# Mutational analysis of a minibinder against a gamma carbonic anhydrase family protein

The target was a gamma carbonic anhydrase family protein from Candidatus Altarchaeales: MRQQKIHKTAVILDGAKIIGDVNISENSSVFYNAVLRADRMKIIMGKFSNVQDNCIIHAEHNDVLIGDYVSIGHGAIIHGCKISDKCIIGMGAIIMEGAEIKEDCIIGAGAIVTENKVIPENSLVYGIPTKVIRKLTDDEIEYIKQNALTYVELAKKNKIL

The starting design was a 63-residue minibinder: GVSPRAQKLIDELERDFKAAKTSQAKRDALIKAYDKAEKLPPREEEQFDKTVRKGNFSPGGYN

Predicted starting complex, target first:
């Protein structure tokens, strides 16, 4: 039997469902009604990362690997893919099987990253299908980390409600 | 230096950003400007991109 490993500092809010081989590292969070389901593969979530309300993360044919300081916006769908450190996945975005998002990327709200697509580091990305618009500014890179840290505090606040 | 063609696109982007009332409108303005800049010669496109990235043209609304 595969065993879930959820760090004691991780916050899992009401209605979240965590099924199968799921590892959640320190100071990470899973918000209301999100579903993390690892059927045949595993989900690994790094440190200081958040999976926001109503997200669906499914590891069926590939592992889902989520790095450190990653924010996965409300209602995003993450399917069998790799998201490297310091990324924002915009609300309602879809990251499809085999895709890889390199470090320091912002995937805009509602974007679809198609199967096996590789998004190079430091990219601002929008669209259906996605297009790399430009490299991030220094302020945007700093924002990614600060946003993740904001969600660490928000998760703690929500846990004691 | 910024070429006249690149500057025209930057000015247009600035007007669209100031008029935008939502993050979606800012995103649309940014995409439109970059789509036009792709048609510039590489050096002029780089001038456009560097100027825009130094400016205040982050669309927000990511989370």
């Amino acid at each position: 039997m595969r065993q879930q490993k959820i760090h004691k500092t991780a916050v899992i809010l009401d209605g979240a469902k965590i099924i199968g081989d799921v590892n959640i590292s320190e100071n990470s969070s899973v918000f209301y009604n999100a579903v993390l389901r690892a059927d045949r593969m595993k989900i690994i979530m790094g440190k200081f990362s958040n999976v926001q309300d109503n997200c669906i993360i499914h590891a069926e044919h590939n592992d889902v690997l989520i790095g450190d300081y990653v924010s996965i916006g409300h209602g995003a769908i993450i399917h069998g893919c790799k998201i490297s450190d310091k990324c924002i996945i915009g609300m309602g975005a879809i990251i499809m099987e085999g895709a890889e998002i390199k470090e320091d990327c912002i995937i805009g709200a509602g974007a679809i990253v198609t199967e096996n697509k590789v998004i190079p580091e430091n990219s601002l990305v929008y669209g259906i299908p996605t297009k790399v618009i430009r490299k991030l500014t220094d302020d945007e890179i700093e924002y990614i980390k600060q946003n993740a840290l904001t969600y660490v505090e928000l998760a703690k606040k929500n846990k004691i409600l | 230096g910024v070429s006249p063609r690149a500057q025209k696109l930057i000015d247009e982007l600035e007007r669209d950003f100031k008029a935008a009332k939502t993050s979606q409108a800012k995103r649309d303005a940014l995409i439109k400007a970059y789509d036009k800049a792709e048609k510039l010669p590489p050096r002029e496109e780089e001038q456009f991109d560097k100027t825009v990235r130094k400016g205040n043209f982050s669309p927000g609304g990511y989370n």

The site combined hydrophobic strand residues (Ile88, Ile106, Tyr126, Ile133), basic residues (Lys131, Arg134, Lys135) and a helical face (Glu140, Tyr143, Asn147). The binder met it with its second and third helices and its C-terminal loop. Each mutant was made from the best design so far. All structures and outcomes below were computed from a structural model and remain unverified by measurement.

## Y34L/Y62H

Binder Tyr34, in helix 2, lay against target Ile133 and Arg134, while loop residue Tyr62 contacted target Ile88, Ile106 and Tyr143 and hydrogen-bonded to Glu140. When Y34L/Y62H was introduced, predicted binding was greatly weakened. No reliable pose emerged, and the effects of the two smaller side chains could not be separated.

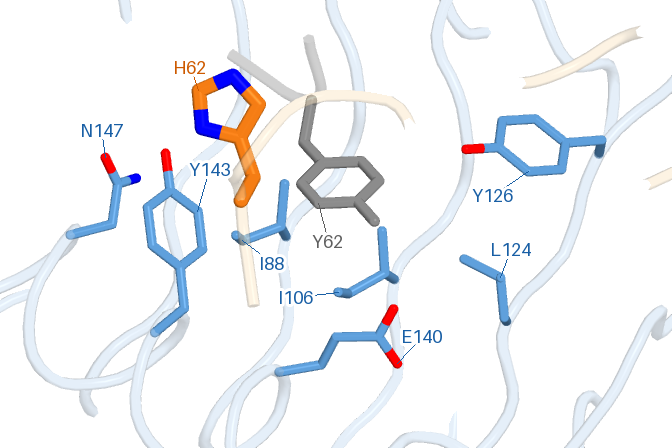
Y62H laid onto the earlier pose near target Ile88, Ile106 and Glu140, with the old side chain gray, the new one orange and target residues blue. Throughout, dashed lines are the polar contacts of just the one model drawn; the text goes by what most predictions agree on, which may be fewer bonds.

## R53Q

Binder Arg53, in helix 3, rested against target Arg134, Lys135 and Thr137. Given R53Q, the mutant was expected to fall far short of the starting design in binding. It could not be placed with confidence, perhaps because glutamine lacked the reach to span these residues.

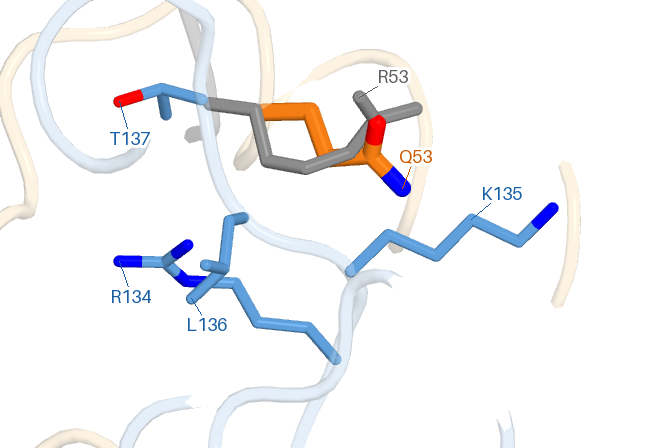
R53Q beside target Arg134, Lys135 and Thr137.

## Y62W

Y62W enlarged the binder ring that met target Ile88, Ile106, Glu140 and Tyr143. The modelled complex was likely tighter than the starting one, and the mutation was carried forward. Trp62 kept the hydrophobic contacts, added target Leu124 and hydrogen-bonded to Tyr126 instead of Glu140, which it still touched. The broader indole probably covered this nonpolar patch more fully.

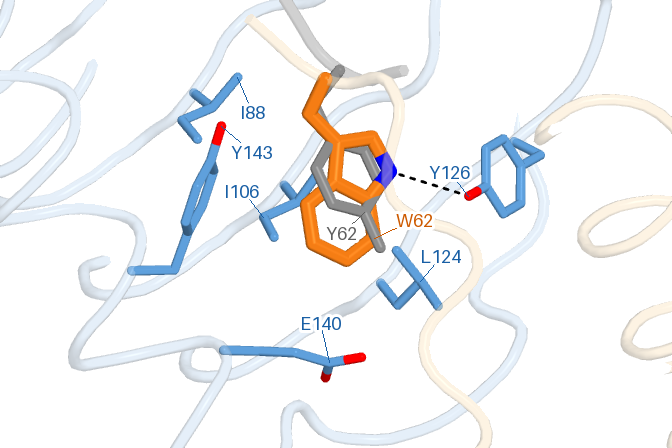
Y62W among target Ile88, Ile106, Leu124, Tyr126 and Tyr143.

## F57L

Binder Phe57, in the loop, hydrogen-bonded through its backbone to target Arg134. With F57L, the binder was predicted to bind less avidly than the best design so far. The backbone bond survived, and binder Asn56 gained a hydrogen bond to target Asp139, so the contacts did not explain the decline.

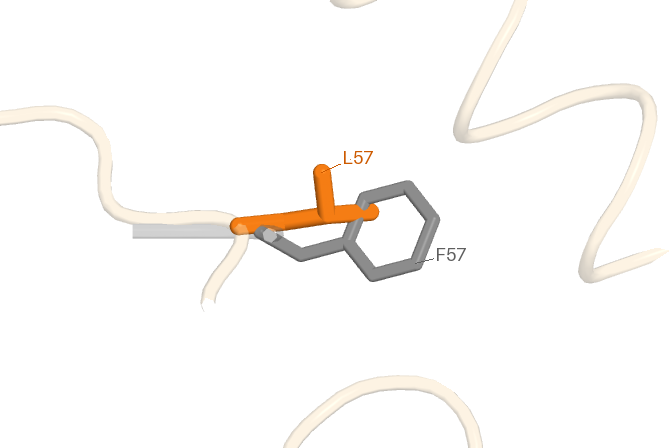
F57L, with no target residue close enough to be drawn.

## Y34E

Y34E put an acid where the binder's tyrosine had lain against target Ile133 and Arg134. According to the prediction, it made the binder much worse at holding the target. No dependable pose was found, suggesting that any attraction to Arg134 could not replace the tyrosine.

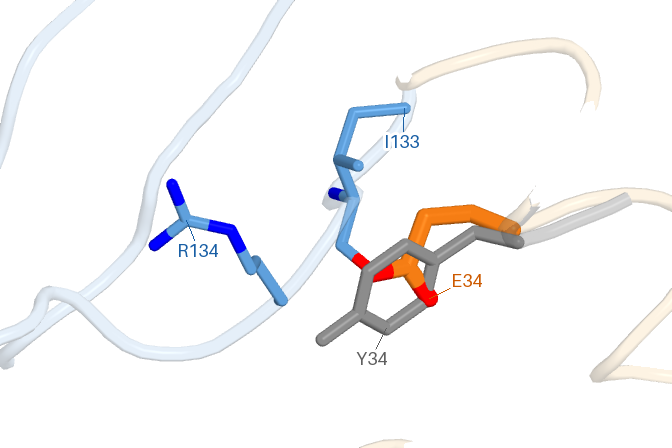
Y34E beside target Ile133 and Arg134.

## R27F

Binder Arg27, in helix 2, leaned on target Tyr126. When R27F was introduced into the best design so far, computed binding improved, and the mutation was retained alongside Y62W. Phe27 contacted target Gly108, Leu124, Tyr126 and Ile133, a largely nonpolar surface that probably suited a ring better than a charge.

Elsewhere, binder Pro59 reached target Leu124, Trp62 formed a backbone-to-backbone hydrogen bond with target Met91, and Asn63 hydrogen-bonded to target Asn147. Binder Leu30 and Trp62 lost their packing against target Ile133 and Glu140, respectively.

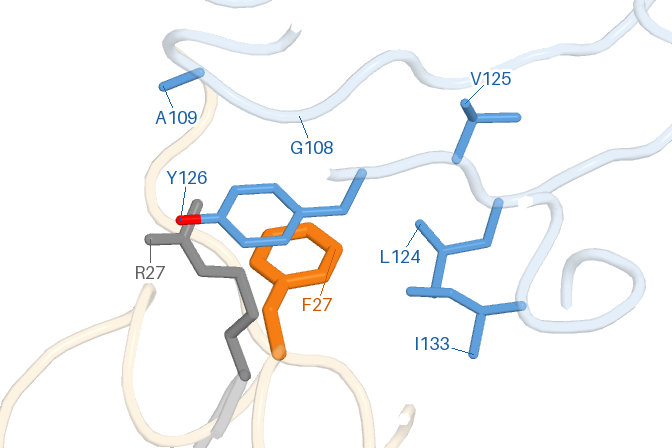
R27F among target Gly108, Leu124, Tyr126 and Ile133.

## L30E

Binder Leu30, in helix 2, now only grazed target Leu124, Ile133 and Arg134. Given L30E, the mutant was expected to bind far less well than the best design so far. Glu30 nevertheless contacted Ile133 and formed a salt bridge with Arg134. Stripping water from a carboxylate beside nonpolar residues may have cost more than the bridge returned.

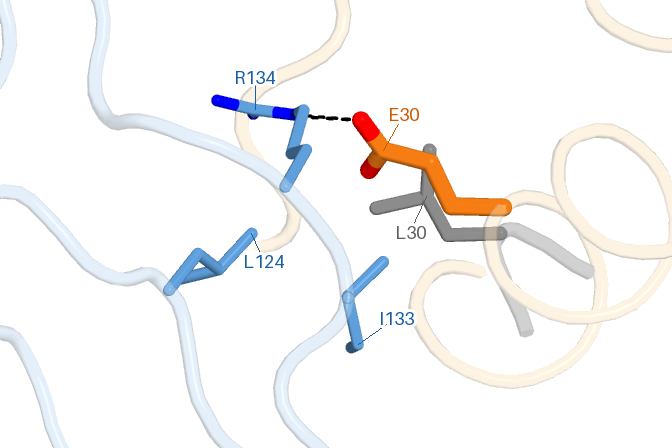
L30E near target Leu124, Ile133 and Arg134.

## L30Q

L30Q replaced the same lightly engaged binder leucine with a neutral amide. The modelled complex was likely much looser than with the best design so far. Gln30 hydrogen-bonded to target Arg134, but the similar outcomes for acid and amide suggested that losing leucine's hydrophobicity mattered more than charge.

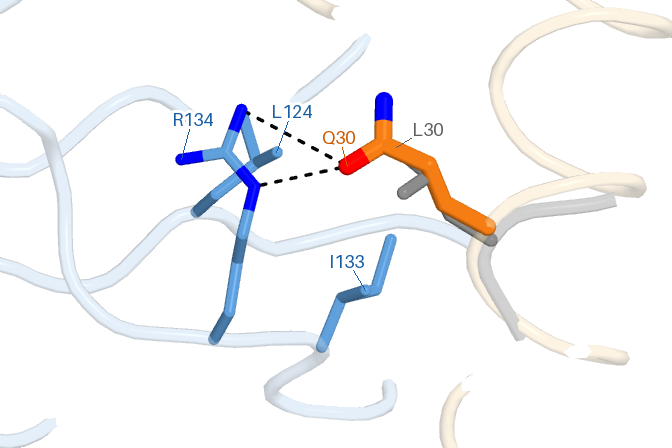
L30Q near target Leu124, Ile133 and Arg134.

## F57Q

F57Q made binder position 57, whose backbone bonded to target Arg134, polar. With this mutation, the binder was predicted to bind far less avidly, and its placement became uncertain. Since leucine had also fallen short, though by less, the bulky nonpolar ring may have helped to shape the binder's own loop.

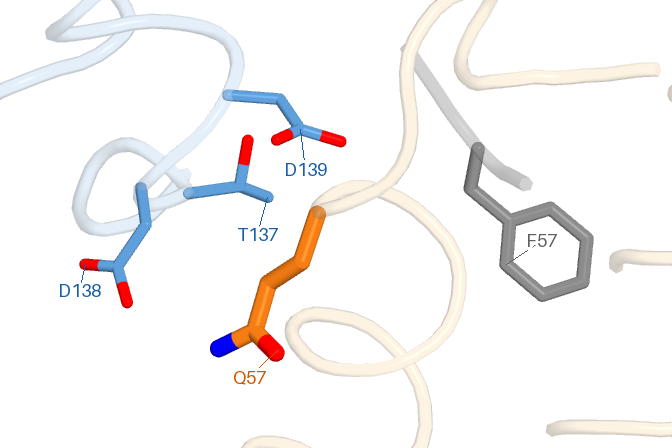
F57Q laid onto the earlier pose near target Thr137, Asp138 and Asp139.

## Y34F

Y34F removed only the hydroxyl from the binder ring lying against target Ile133 and Arg134. According to the prediction, it left the binder much worse at holding the target. Phe34 kept both contacts, so the hydroxyl appeared to matter for a reason they did not reveal.

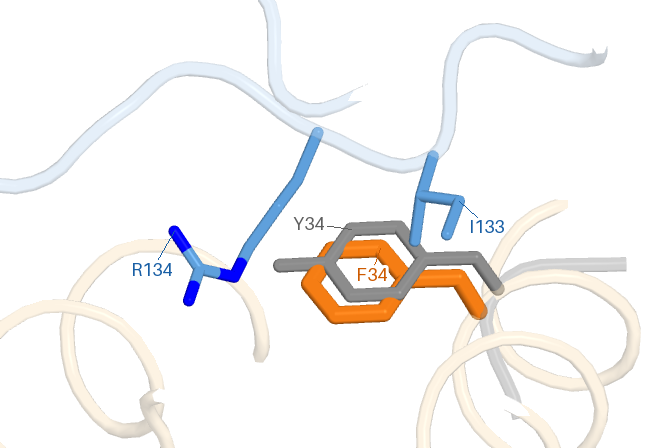
Y34F beside target Ile133 and Arg134.

## W62K

Binder Trp62 contacted target Ile88, Ile106 and Tyr143 and shared a backbone hydrogen bond with Met91. When W62K was introduced, predicted binding was sharply weakened. The mutant had no reliable pose, plausibly because a flexible, charged chain could not cover the hydrophobic patch as the indole had.

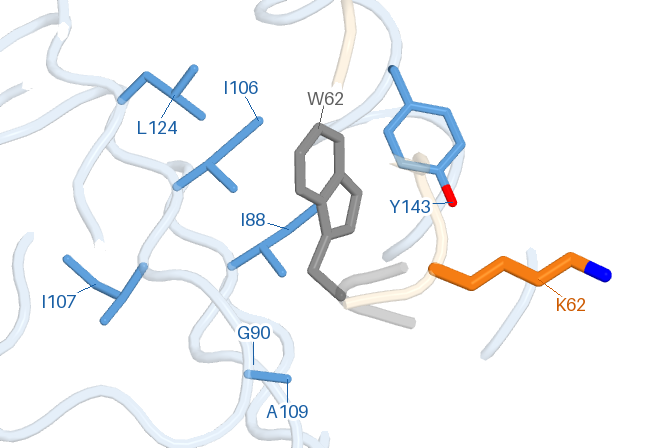
W62K among target Ile88, Ile106, Leu124 and Tyr143.

## Q24H/D28N

Binder Gln24 and Asp28, both in helix 2, only brushed target Tyr126. Given Q24H/D28N, the mutant was expected to surpass the best design so far in binding, and both mutations were carried forward. His24 lay against Tyr126 and hydrogen-bonded to it, whereas Asn28 remained marginal. The new contact, the removal of a negative charge or both could have contributed, as neither mutation was tested alone.

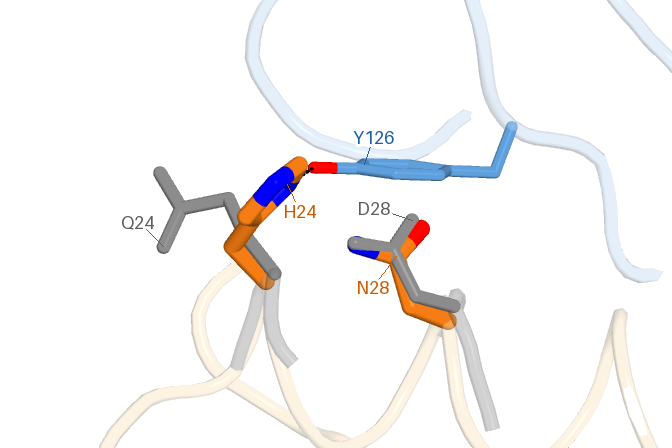
Q24H/D28N beside target Tyr126.

## R53V

R53V shortened the binder side chain that spanned target Arg134, Lys135 and Thr137. The computed complex was likely looser than with the best design so far. Val53 reached only Thr137, and binder Tyr34 lost its packing against target Ile133. As with glutamine, length seemed important, although it did not explain why the shorter valine was less damaging.

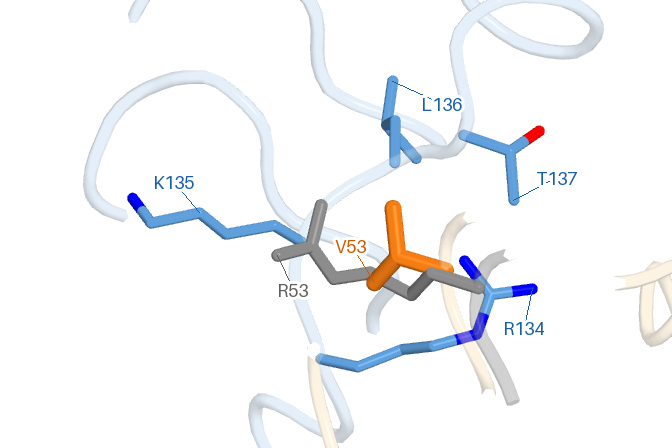
R53V beside target Arg134, Lys135 and Thr137.

## L30A/F57L

Binder Leu30 skirted target Leu124, Ile133 and Arg134, and the backbone of binder Phe57 bonded to that arginine. With L30A/F57L, the binder was predicted to bind much less avidly. No trustworthy pose remained. F57L alone had done less harm in an earlier design, so trimming Leu30 may have added to the loss, although L30A was not isolated.

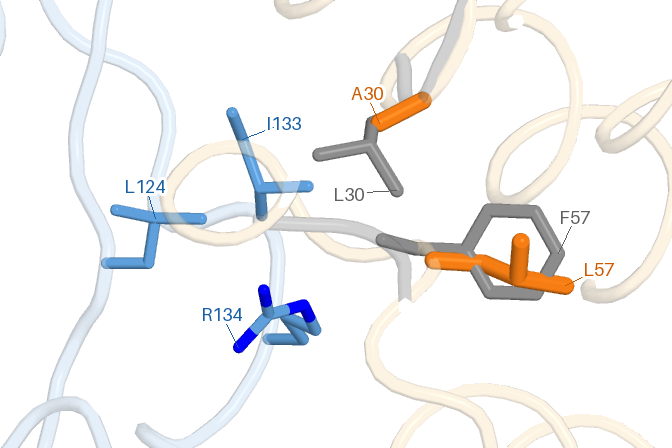
L30A/F57L laid onto the earlier pose near target Leu124, Ile133 and Arg134.

## L30F/R53N

L30F/R53N enlarged the binder leucine near target Ile133 and shortened the arginine lying along target Arg134, Lys135 and Thr137. According to the prediction, the pair made the binder far worse at holding the target. The complex could not be modelled confidently. This agreed with the other replacements of Arg53, but the part played by Phe30 remained unknown.

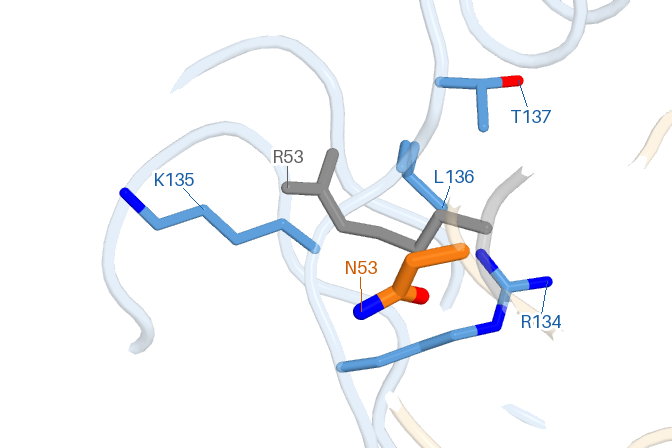
R53N beside target Arg134, Lys135 and Thr137.

## N63D

The binder's terminal Asn63 by now made only glancing contact with target residues including Gln52, Met91 and Asn147. When N63D was introduced, predicted binding was essentially unchanged, and the mutation was not kept. Asp63 hydrogen-bonded to target Tyr143, a gain perhaps offset by the cost of desolvating its charge.

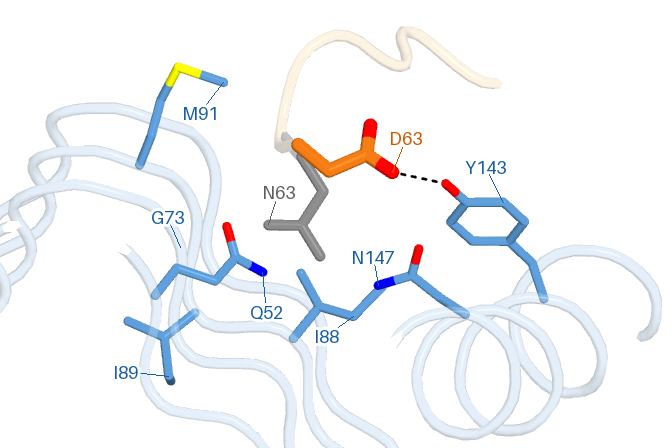
N63D near target Gln52, Met91, Tyr143 and Asn147.

## The final design and the target's preferences

The best design overall carried Q24H/R27F/D28N/Y62W: GVSPRAQKLIDELERDFKAAKTSHAKFNALIKAYDKAEKLPPREEEQFDKTVRKGNFSPGGWN

It was predicted to bind far better than the starting design, and its interface was modelled with confidence.

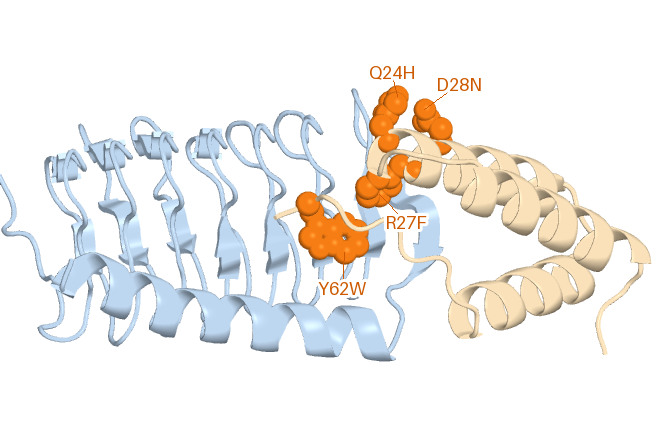
The final complex, with the target pale blue, the binder pale orange and side chains that differ from the start as orange spheres.

The predictions favored aromatic binder residues over the target's hydrophobic strands: tryptophan at position 62 against Ile88 and Ile106, and phenylalanine at 27 against Leu124, Tyr126 and Ile133. They also favored binder His24, on target Tyr126, together with Asn28. Around target Arg134, they favored keeping binder Leu30, Tyr34 with its hydroxyl, the long Arg53 and the aromatic Phe57. A salt bridge from binder Asp35 to target Lys131 and a hydrogen bond from binder Ser58 to target Glu140 persisted but were not tested, while position 63 accepted asparagine or aspartate.

The predictions disfavored lysine at binder position 62, shorter side chains at 53, glutamate or even phenylalanine at 34, leucine or glutamine at 57, and polar residues at 30, even where these added a salt bridge or hydrogen bond.